How does a helical protein cover a surface where greasy and charged side chains lie side by side? Burying the first kind is favorable, while burying the second costs hydration that a polar partner must repay. This site on AsCystatin, from the snake Austrelaps superbus, poses that problem: its strands and neighboring helices and loops mix tryptophan, leucine, valine and methionine with lysine and glutamate.

The target sequence is: IPGGLSPRSVTDPDVQEAAEFAVQEYNALSANAYYYKQLRIVEAQSQVVTGAKYYLTMELMKTKCAKTTGKPKVYKEIQNCELPPKAQQEKLTCRFQVWSCPWLQKIELTKMSCN

The starting design, a 75-residue minibinder that meets the target with two helices, is: MTKAEVIDNLRLGVRFHGANSRILKDTVGLLRDAIRRGDRRRAREFHDLAFHFLAEIEETIREIRELIEELRRMQ

This is the structural model for those sequences.
């Protein structure tokens, strides 16, 4: 297998957990005034390291929820945000790298690139 | 890329350099602890993890250098 990456099912609970973390981190790092929510995981791969490193390609969508100075929204709250009408929808495709090691109680976003 | 996009990518690059470096630091600590207690399996795992994140740090430094050089060309 080139690169040592293994395909993963997008329905795998570990993949879903990494994706949820990536969405929260995207919104925390982004300068956008509105939350973006997950539409779907386009592709997921993992690399065998201590823990696991997930390589995720995801589609995100701008929502009607504006960011405020208060408590940031968590994944479930972000996913409940309403989308604009289809003619006004703004889709974003992002690639994330997430390292997760549950027995060390660590999860980190180590790379992000969006187009 | 625009100048603003280069600056934002540089900001993100520096942040992810920090993340990879923190992971490496913690991993080296775990490696030391595993060696001290004679846990050979864990020591091998943390040794390999340390090299993985060292390689990631090298890549992020190269990317940051390229962004700084691009920004300089835009001056």
């Amino acid at each position: 297998i080139p690169g040592g990456l293994s395909p993963r099912s997008v329905t795998d609970p570990d993949v879903q957990e990494a994706a949820e973390f990536a969405v929260q981190e995207y919104n925390a790092l982004s300068a956008n005034a509105y939350y973006y929510k997950q539409l779907r995981i386009v592709e997921a791969q993992s690399q065998v390291v201590t823990g696991a490193k997930y390589y995720l390609t995801m589609e995100l969508m701008k929502t009607k929820c504006a960011k405020t100075t208060g408590k940031p929204k968590v994944y479930k709250e972000i996913q409940n945000c309403e989308l604009p009408p289809k003619a006004q929808q703004e889709k974003l495709t992002c690639r994330f790298q997430v390292w997760s090691c549950p027995w060390l109680q660590k999860i980190e976003l180590t790379k992000m690139s969006c187009n | 890329m625009t100048k603003a996009e280069v600056i934002d990518n540089l900001r993100l690059g520096v942040r992810f350099h920090g993340a990879n470096s923190r992971i490496l630091k913690d991993t080296v600590g775990l490696l030391r602890d595993a060696i001290r207690r004679g846990d050979r399996r864990r020591a091998r795992e943390f040794h390999d993890l340390a090299f993985h994140f060292l390689a990631e740090i090298e890549e992020t430094i190269r990317e940051i250098r390229e962004l700084i050089e691009e920004l300089r060309r835009m001056q």

All structures here are computer models, and every effect on binding is predicted from them rather than measured. Each variant is built on, and compared with, the best design so far, called the template. Substitutions always refer to the binder.

We begin with p.Arg42Tyr in helix 2, where the arginine only grazes target Trp103. Following this substitution, the complex is predicted to be about equally stable, so the template stays. The tyrosine finds no lasting partner, which suggests that placing one aromatic ring near another is not enough to make them pack.

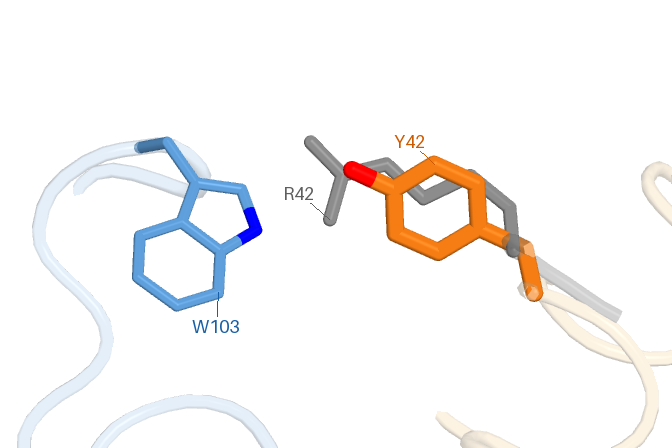
The site of p.Arg42Tyr, with the old side chain in gray, the new one in orange and target Trp103 in blue. The close-ups each come from a single predicted structure, whose polar contacts are dashed; some don't hold up in repeat predictions, and the text doesn't count them.

In helix 1, p.Arg11Tyr replaces an arginine that hydrogen-bonds to the backbone of target Leu29. With this change, the binder is expected to hold the target less firmly. Tyrosine makes no steady contact, and binder Phe16 also leaves target Leu29. A rigid ring probably cannot reach the backbone as the long, flexible arginine does.

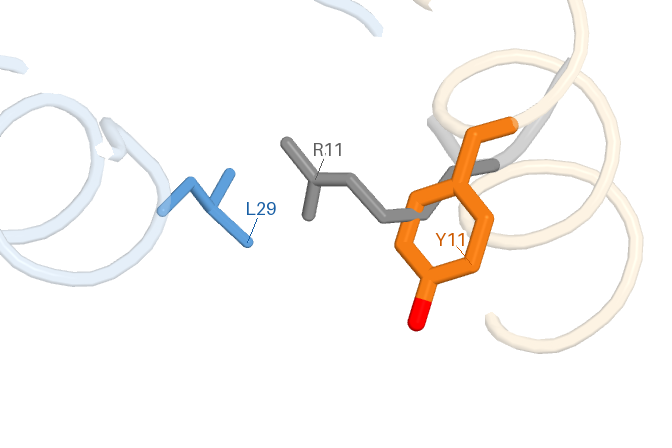
The p.Arg11Tyr substitution beside target Leu29.

The variant p.Phe53His alters a helix 2 ring that rests against target Trp99. Per the model, it probably impairs recognition of the target. Histidine instead contacts target Val49 and hydrogen-bonds to target Thr50, and the binder shifts position. The new polar bond seems poor compensation for nonpolar packing on the tryptophan.

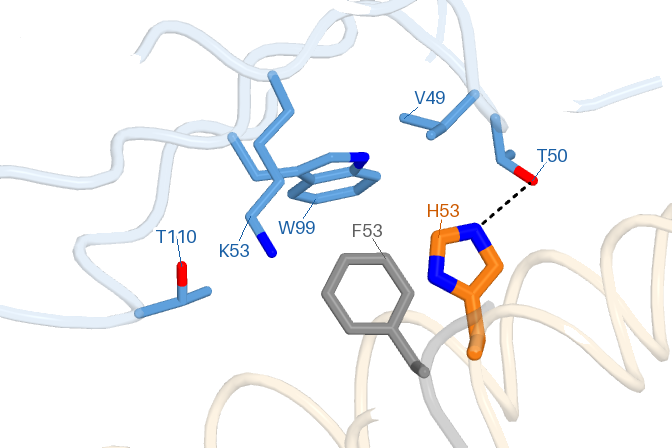
The p.Phe53His substitution with target Val49, Thr50, Lys53, Trp99 and Thr110.

In p.Asn20Ser/p.Val28Ile, both on helix 1, the asparagine lightly touches target Thr110 and the valine has no steady target contact. The pair renders the modelled binder no more or less sticky toward the target. Serine keeps the light touch and isoleucine remains unengaged, so there is apparently little to gain or lose.

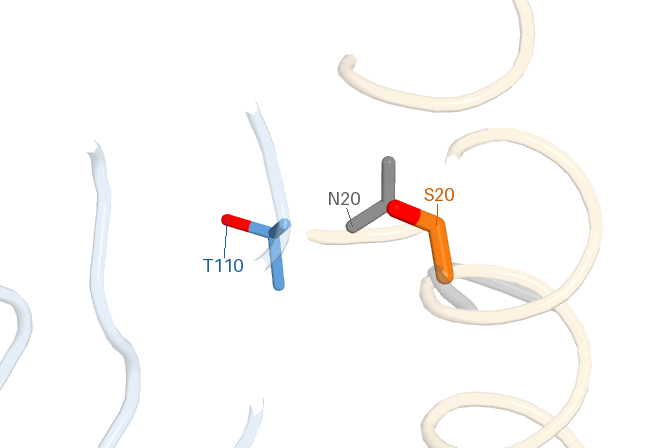
The p.Asn20Ser substitution beside target Thr110.

On helix 2, p.Glu56Ser/p.Glu58Arg replaces two acids, of which the first forms a salt bridge with target Lys53 and the second has no regular target partner. This variant's predicted grip is looser than before. Serine hardly reaches the lysine, and arginine engages nothing on the target. The lost bridge is a plausible cause, although the added positive charge may also count.

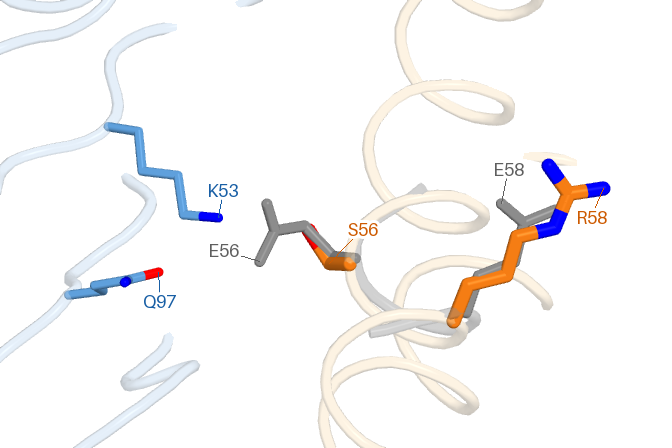
The p.Glu56Ser/p.Glu58Arg pair with target Lys53 and Gln97.

Next comes p.Glu45Tyr, at a helix 2 residue whose backbone hydrogen-bonds to target Thr50. In this variant, the binder's computed hold is far weaker. Tyrosine bonds to the backbone of target Val49 instead, while on the other helix binder Arg11 and Phe16 lose target Leu29, and binder Ile23 loses target Glu108. Such distant losses suggest that the bulky ring changes how the whole binder sits.

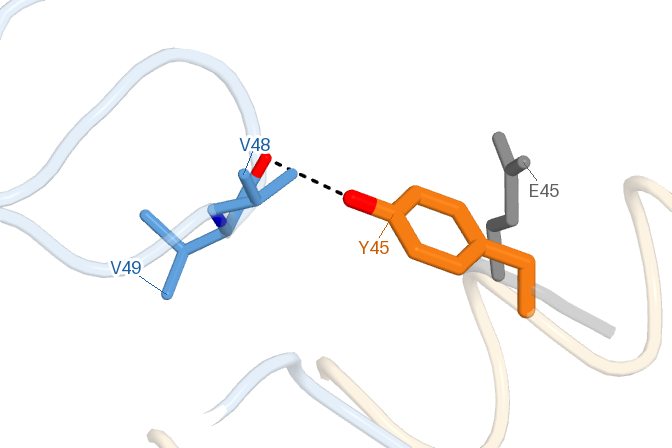
The p.Glu45Tyr substitution near target Val48 and Val49, with the old binder laid onto the new pose.

The variant p.Ile23Arg/p.Glu63Arg spans both helices: the isoleucine lies against target Trp99 and Glu108, and the glutamate pairs with target Lys111. Following these substitutions, the complex is predicted to be far less stable. The binder cannot be placed reliably, so no new contacts can be read. Charging a packing position and setting arginine opposite lysine could each be costly, but their effects are not separated here.

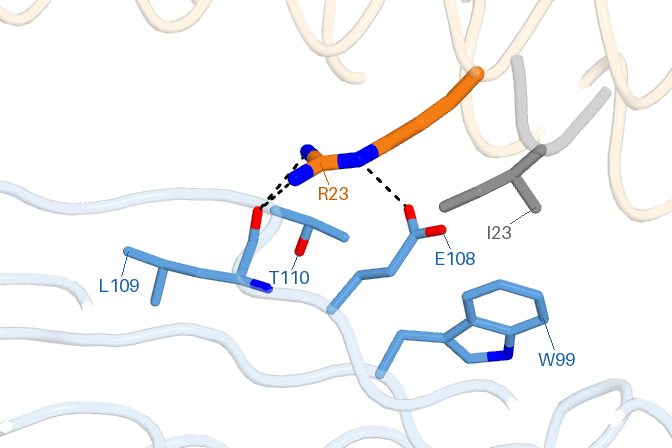
The p.Ile23Arg substitution with target Trp99, Glu108, Leu109 and Thr110.

In helix 1, p.Arg15Val replaces an arginine that leans on target Leu29. With valine, the binder is predicted to hold the target more firmly, and this variant becomes the template. Valine only brushes the leucine, so added packing does not explain the gain. Perhaps the benefit lies in removing a flexible, charged side chain from beside a nonpolar one.

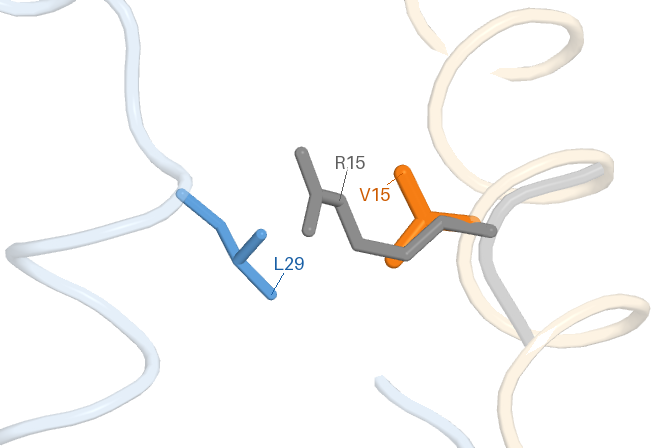
The p.Arg15Val substitution beside target Leu29.

The pair p.Asn20Gln/p.Ile23Met lengthens two helix 1 side chains, one skimming target Thr110 and the other seated on target Trp99 and Glu108. Per the model, it probably impairs recognition severely. Glutamine gains a hydrogen bond to the backbone of target Thr110 and methionine keeps the isoleucine's partners, although binder Glu45 loses its backbone bond to target Thr50. These contacts do not readily explain so large a drop, and neither substitution can be blamed alone.

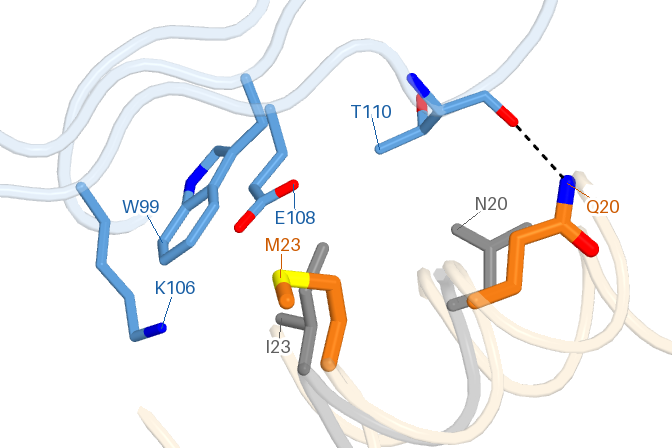
The p.Asn20Gln/p.Ile23Met pair with target Trp99, Lys106, Glu108 and Thr110.

With p.Val15Phe, a ring replaces the valine that just reaches target Leu29. This leaves the modelled binder about as sticky as before, and the template keeps valine. Phenylalanine does settle against the leucine, so more contact here is apparently no advantage in itself.

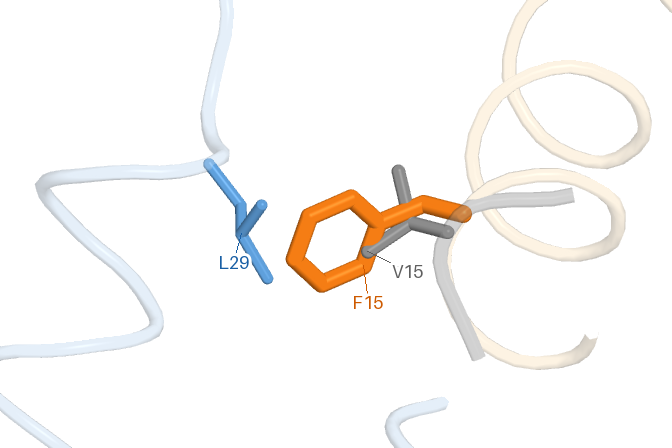
The p.Val15Phe substitution beside target Leu29.

The variant p.Val15His/p.Thr60Asp changes the same valine near target Leu29, together with a helix 2 threonine that lacks a steady target contact. Its predicted grip is slightly tighter than before, and both substitutions enter the template. Histidine lies against target Leu29, and aspartate forms a salt bridge with target Lys111. Either could supply the small gain.

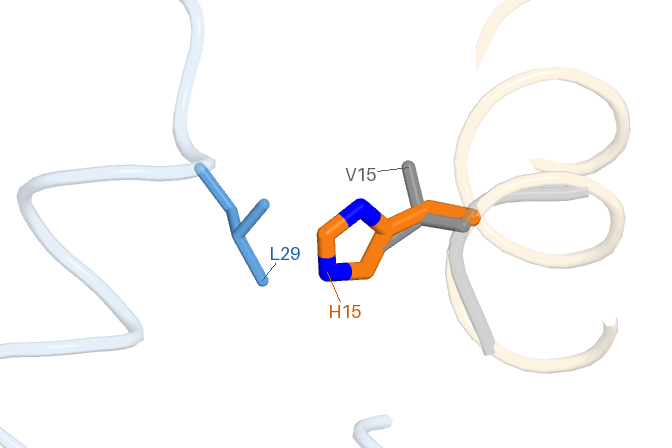
The p.Val15His substitution beside target Leu29.

In helix 2, p.Asp48Phe replaces an acid with no persistent target partner. In this variant, the binder's expected hold is essentially unchanged. The ring packs against target Pro2 and Val49, but covering that patch seems to add little, and the template keeps aspartate.

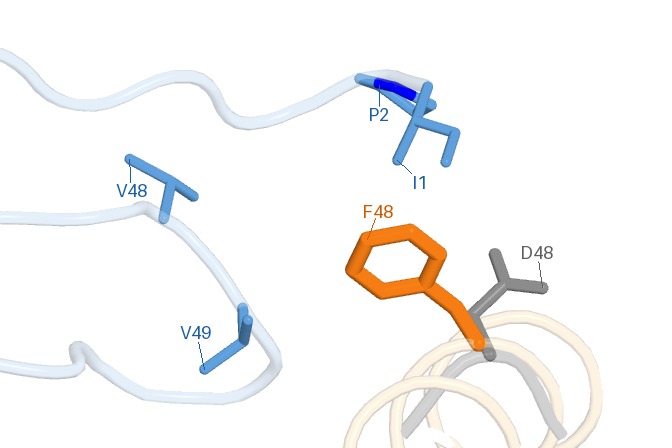
The p.Asp48Phe substitution with target Ile1, Pro2, Val48 and Val49.

Nearby, p.Ala50Val enlarges another residue that makes no steady contact with the target. Following this substitution, the computed complex is about as stable as the template's. Valine is likewise unengaged, which probably explains why it is tolerated.

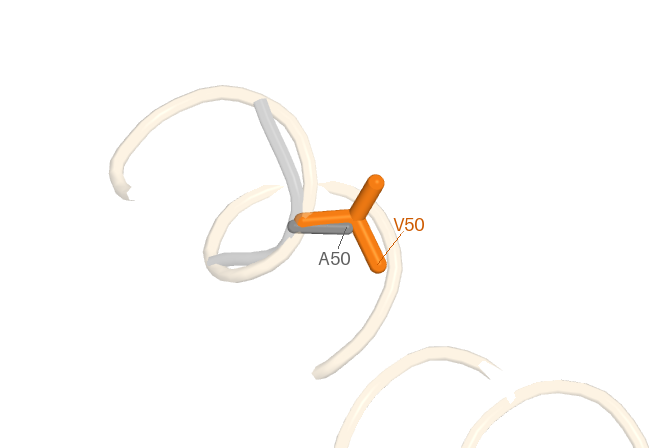
The p.Ala50Val substitution, with no target residue close enough to be drawn.

The substitution p.Glu56Asp shortens the acid paired with target Lys53. With it, the binder is predicted to hold the target about as firmly, and the template stays. Aspartate preserves the salt bridge. Read alongside the earlier serine-containing variant, this suggests that charge matters more than length here.

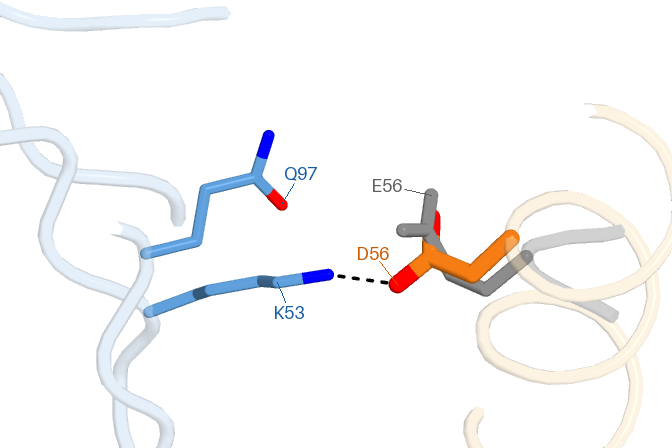
The p.Glu56Asp substitution with target Lys53 and Gln97.

In the current template, binder Arg42 rests on target Trp103, and p.Arg42Ala trims it to a methyl group. Per the model, this probably leaves recognition intact, and it is not carried forward. Alanine makes no steady contact, and binder Phe46 also leaves the tryptophan. As with tyrosine at this position, contact with target Trp103 appears dispensable.

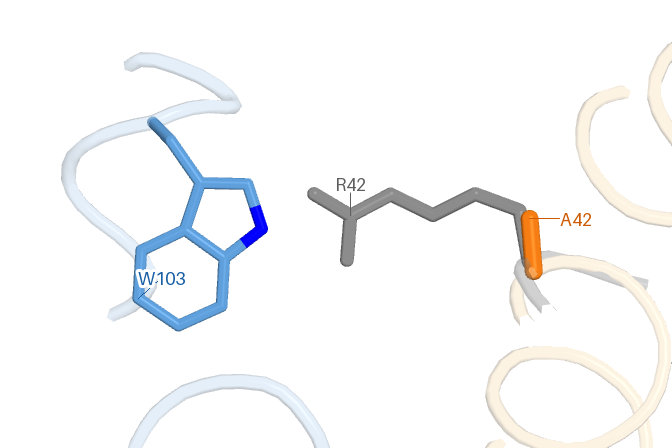
The p.Arg42Ala substitution beside target Trp103.

The variant p.Asn9Lys/p.Glu56Asp changes an unengaged helix 1 asparagine and again shortens the partner of target Lys53. Together they render the binder no more or less sticky in the prediction, so the template stands. The new lysine only grazes target Cys114 and aspartate retains the bridge, consistent with an interface that has changed little.

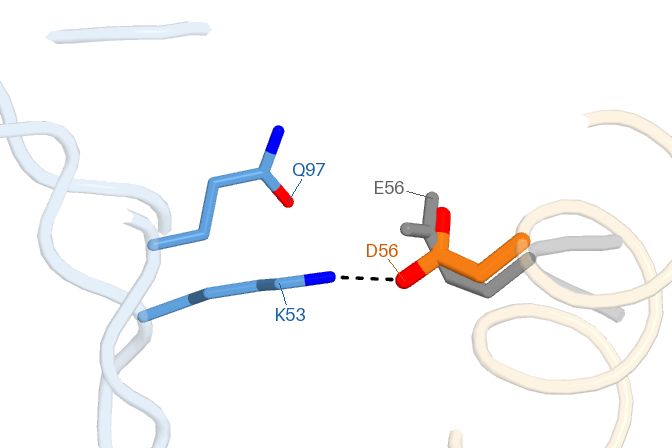
The p.Glu56Asp substitution of this pair, with target Lys53 and Gln97.

In helix 1, p.Leu12Trp enlarges a leucine that sits against target Met112. This variant's modelled grip is slightly looser than before. Tryptophan keeps that contact and adds target Tyr26, Leu29 and Ser30, but binder Arg11 and Phe16 both lose their contacts with target Leu29. The large ring probably gains its surface at its neighbors' expense.

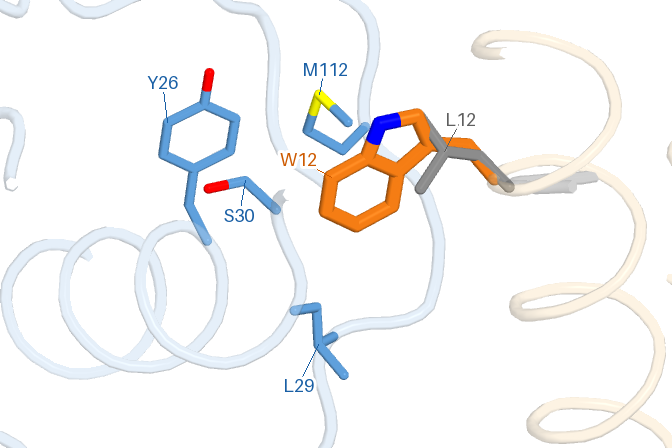
The p.Leu12Trp substitution with target Tyr26, Leu29, Ser30 and Met112.

On helix 2, p.His52Glu/p.Glu63Asp replaces a histidine that touches target Val49 and hydrogen-bonds to target Lys53, and a glutamate paired with target Lys111. In this variant, the predicted hold is about the same, and the template is kept. Binder Glu52 still contacts the valine, though without the hydrogen bond, and binder Asp63 keeps the salt bridge. Preserving the packing and the charge pair may be sufficient.

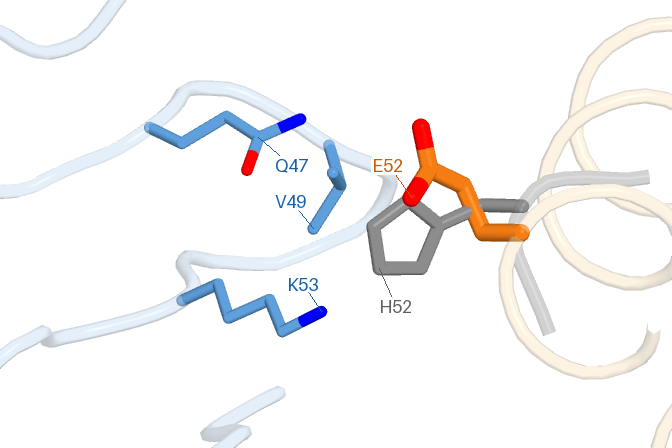
The p.His52Glu substitution with target Gln47, Val49 and Lys53.

In helix 1, p.Ala19Thr replaces an alanine in glancing contact with target Leu109. Following this substitution, the complex is predicted to be slightly more stable, and the variant becomes the template. Threonine lightly touches both target Glu108 and Leu109. It may fill a little space, but such faint contacts give no firm explanation.

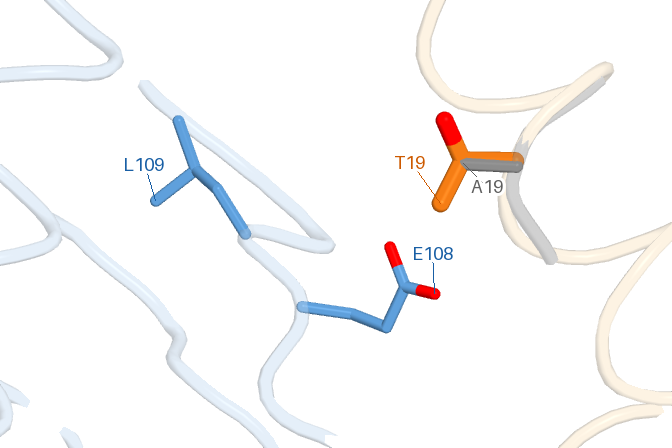
The p.Ala19Thr substitution with target Glu108 and Leu109.

The best design overall is therefore p.Arg15His/p.Ala19Thr/p.Thr60Asp relative to the start. It is predicted to bind far better than the starting design, and its interface is modelled with confidence.

Its sequence is: MTKAEVIDNLRLGVHFHGTNSRILKDTVGLLRDAIRRGDRRRAREFHDLAFHFLAEIEEDIREIRELIEELRRMQ

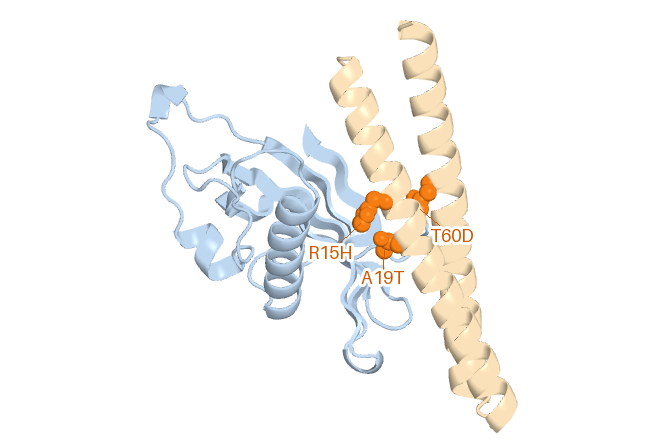
The whole final complex, with the target in pale blue, the binder in pale orange and the side chains that differ from the start as orange spheres.

For this target, the predictions favor a nonpolar center built from both helices. Binder Ile23, Leu49 and Phe53 gather on target Trp99, binder Phe16 spans target Leu29 and the strand from Leu109 to Met112, and binder Leu12 and Leu30 cover target Met112 and Leu104, respectively. Single substitutions support phenylalanine over histidine at binder position 53 and, slightly, leucine over tryptophan at 12. The case for isoleucine at 23 rests on paired changes, and the case for the others on contacts alone.

Around that center, the predictions favor complementary polar groups. Acids at binder positions 26, 56 and 63 face target Lys106, Lys53 and Lys111, with either length tolerated at 56 and apparently at 63, while binder Arg22 pairs with target Glu108. Binder Asp60 is less certain, since its salt bridge does not persist in the final model. Binder Arg11 and Glu45, whose hydrogen bonds involve backbone atoms, are both preferred to tyrosine. Position 15 does better with valine, phenylalanine or histidine than with arginine, and position 19 slightly prefers threonine to alanine, whereas 42, 48 and 50 are indifferent to the substitutions tried.

The predictions argue against making the center more polar, removing or reversing the acids that face the target's lysines, and adding large rings that win contacts of their own while displacing those of their neighbors.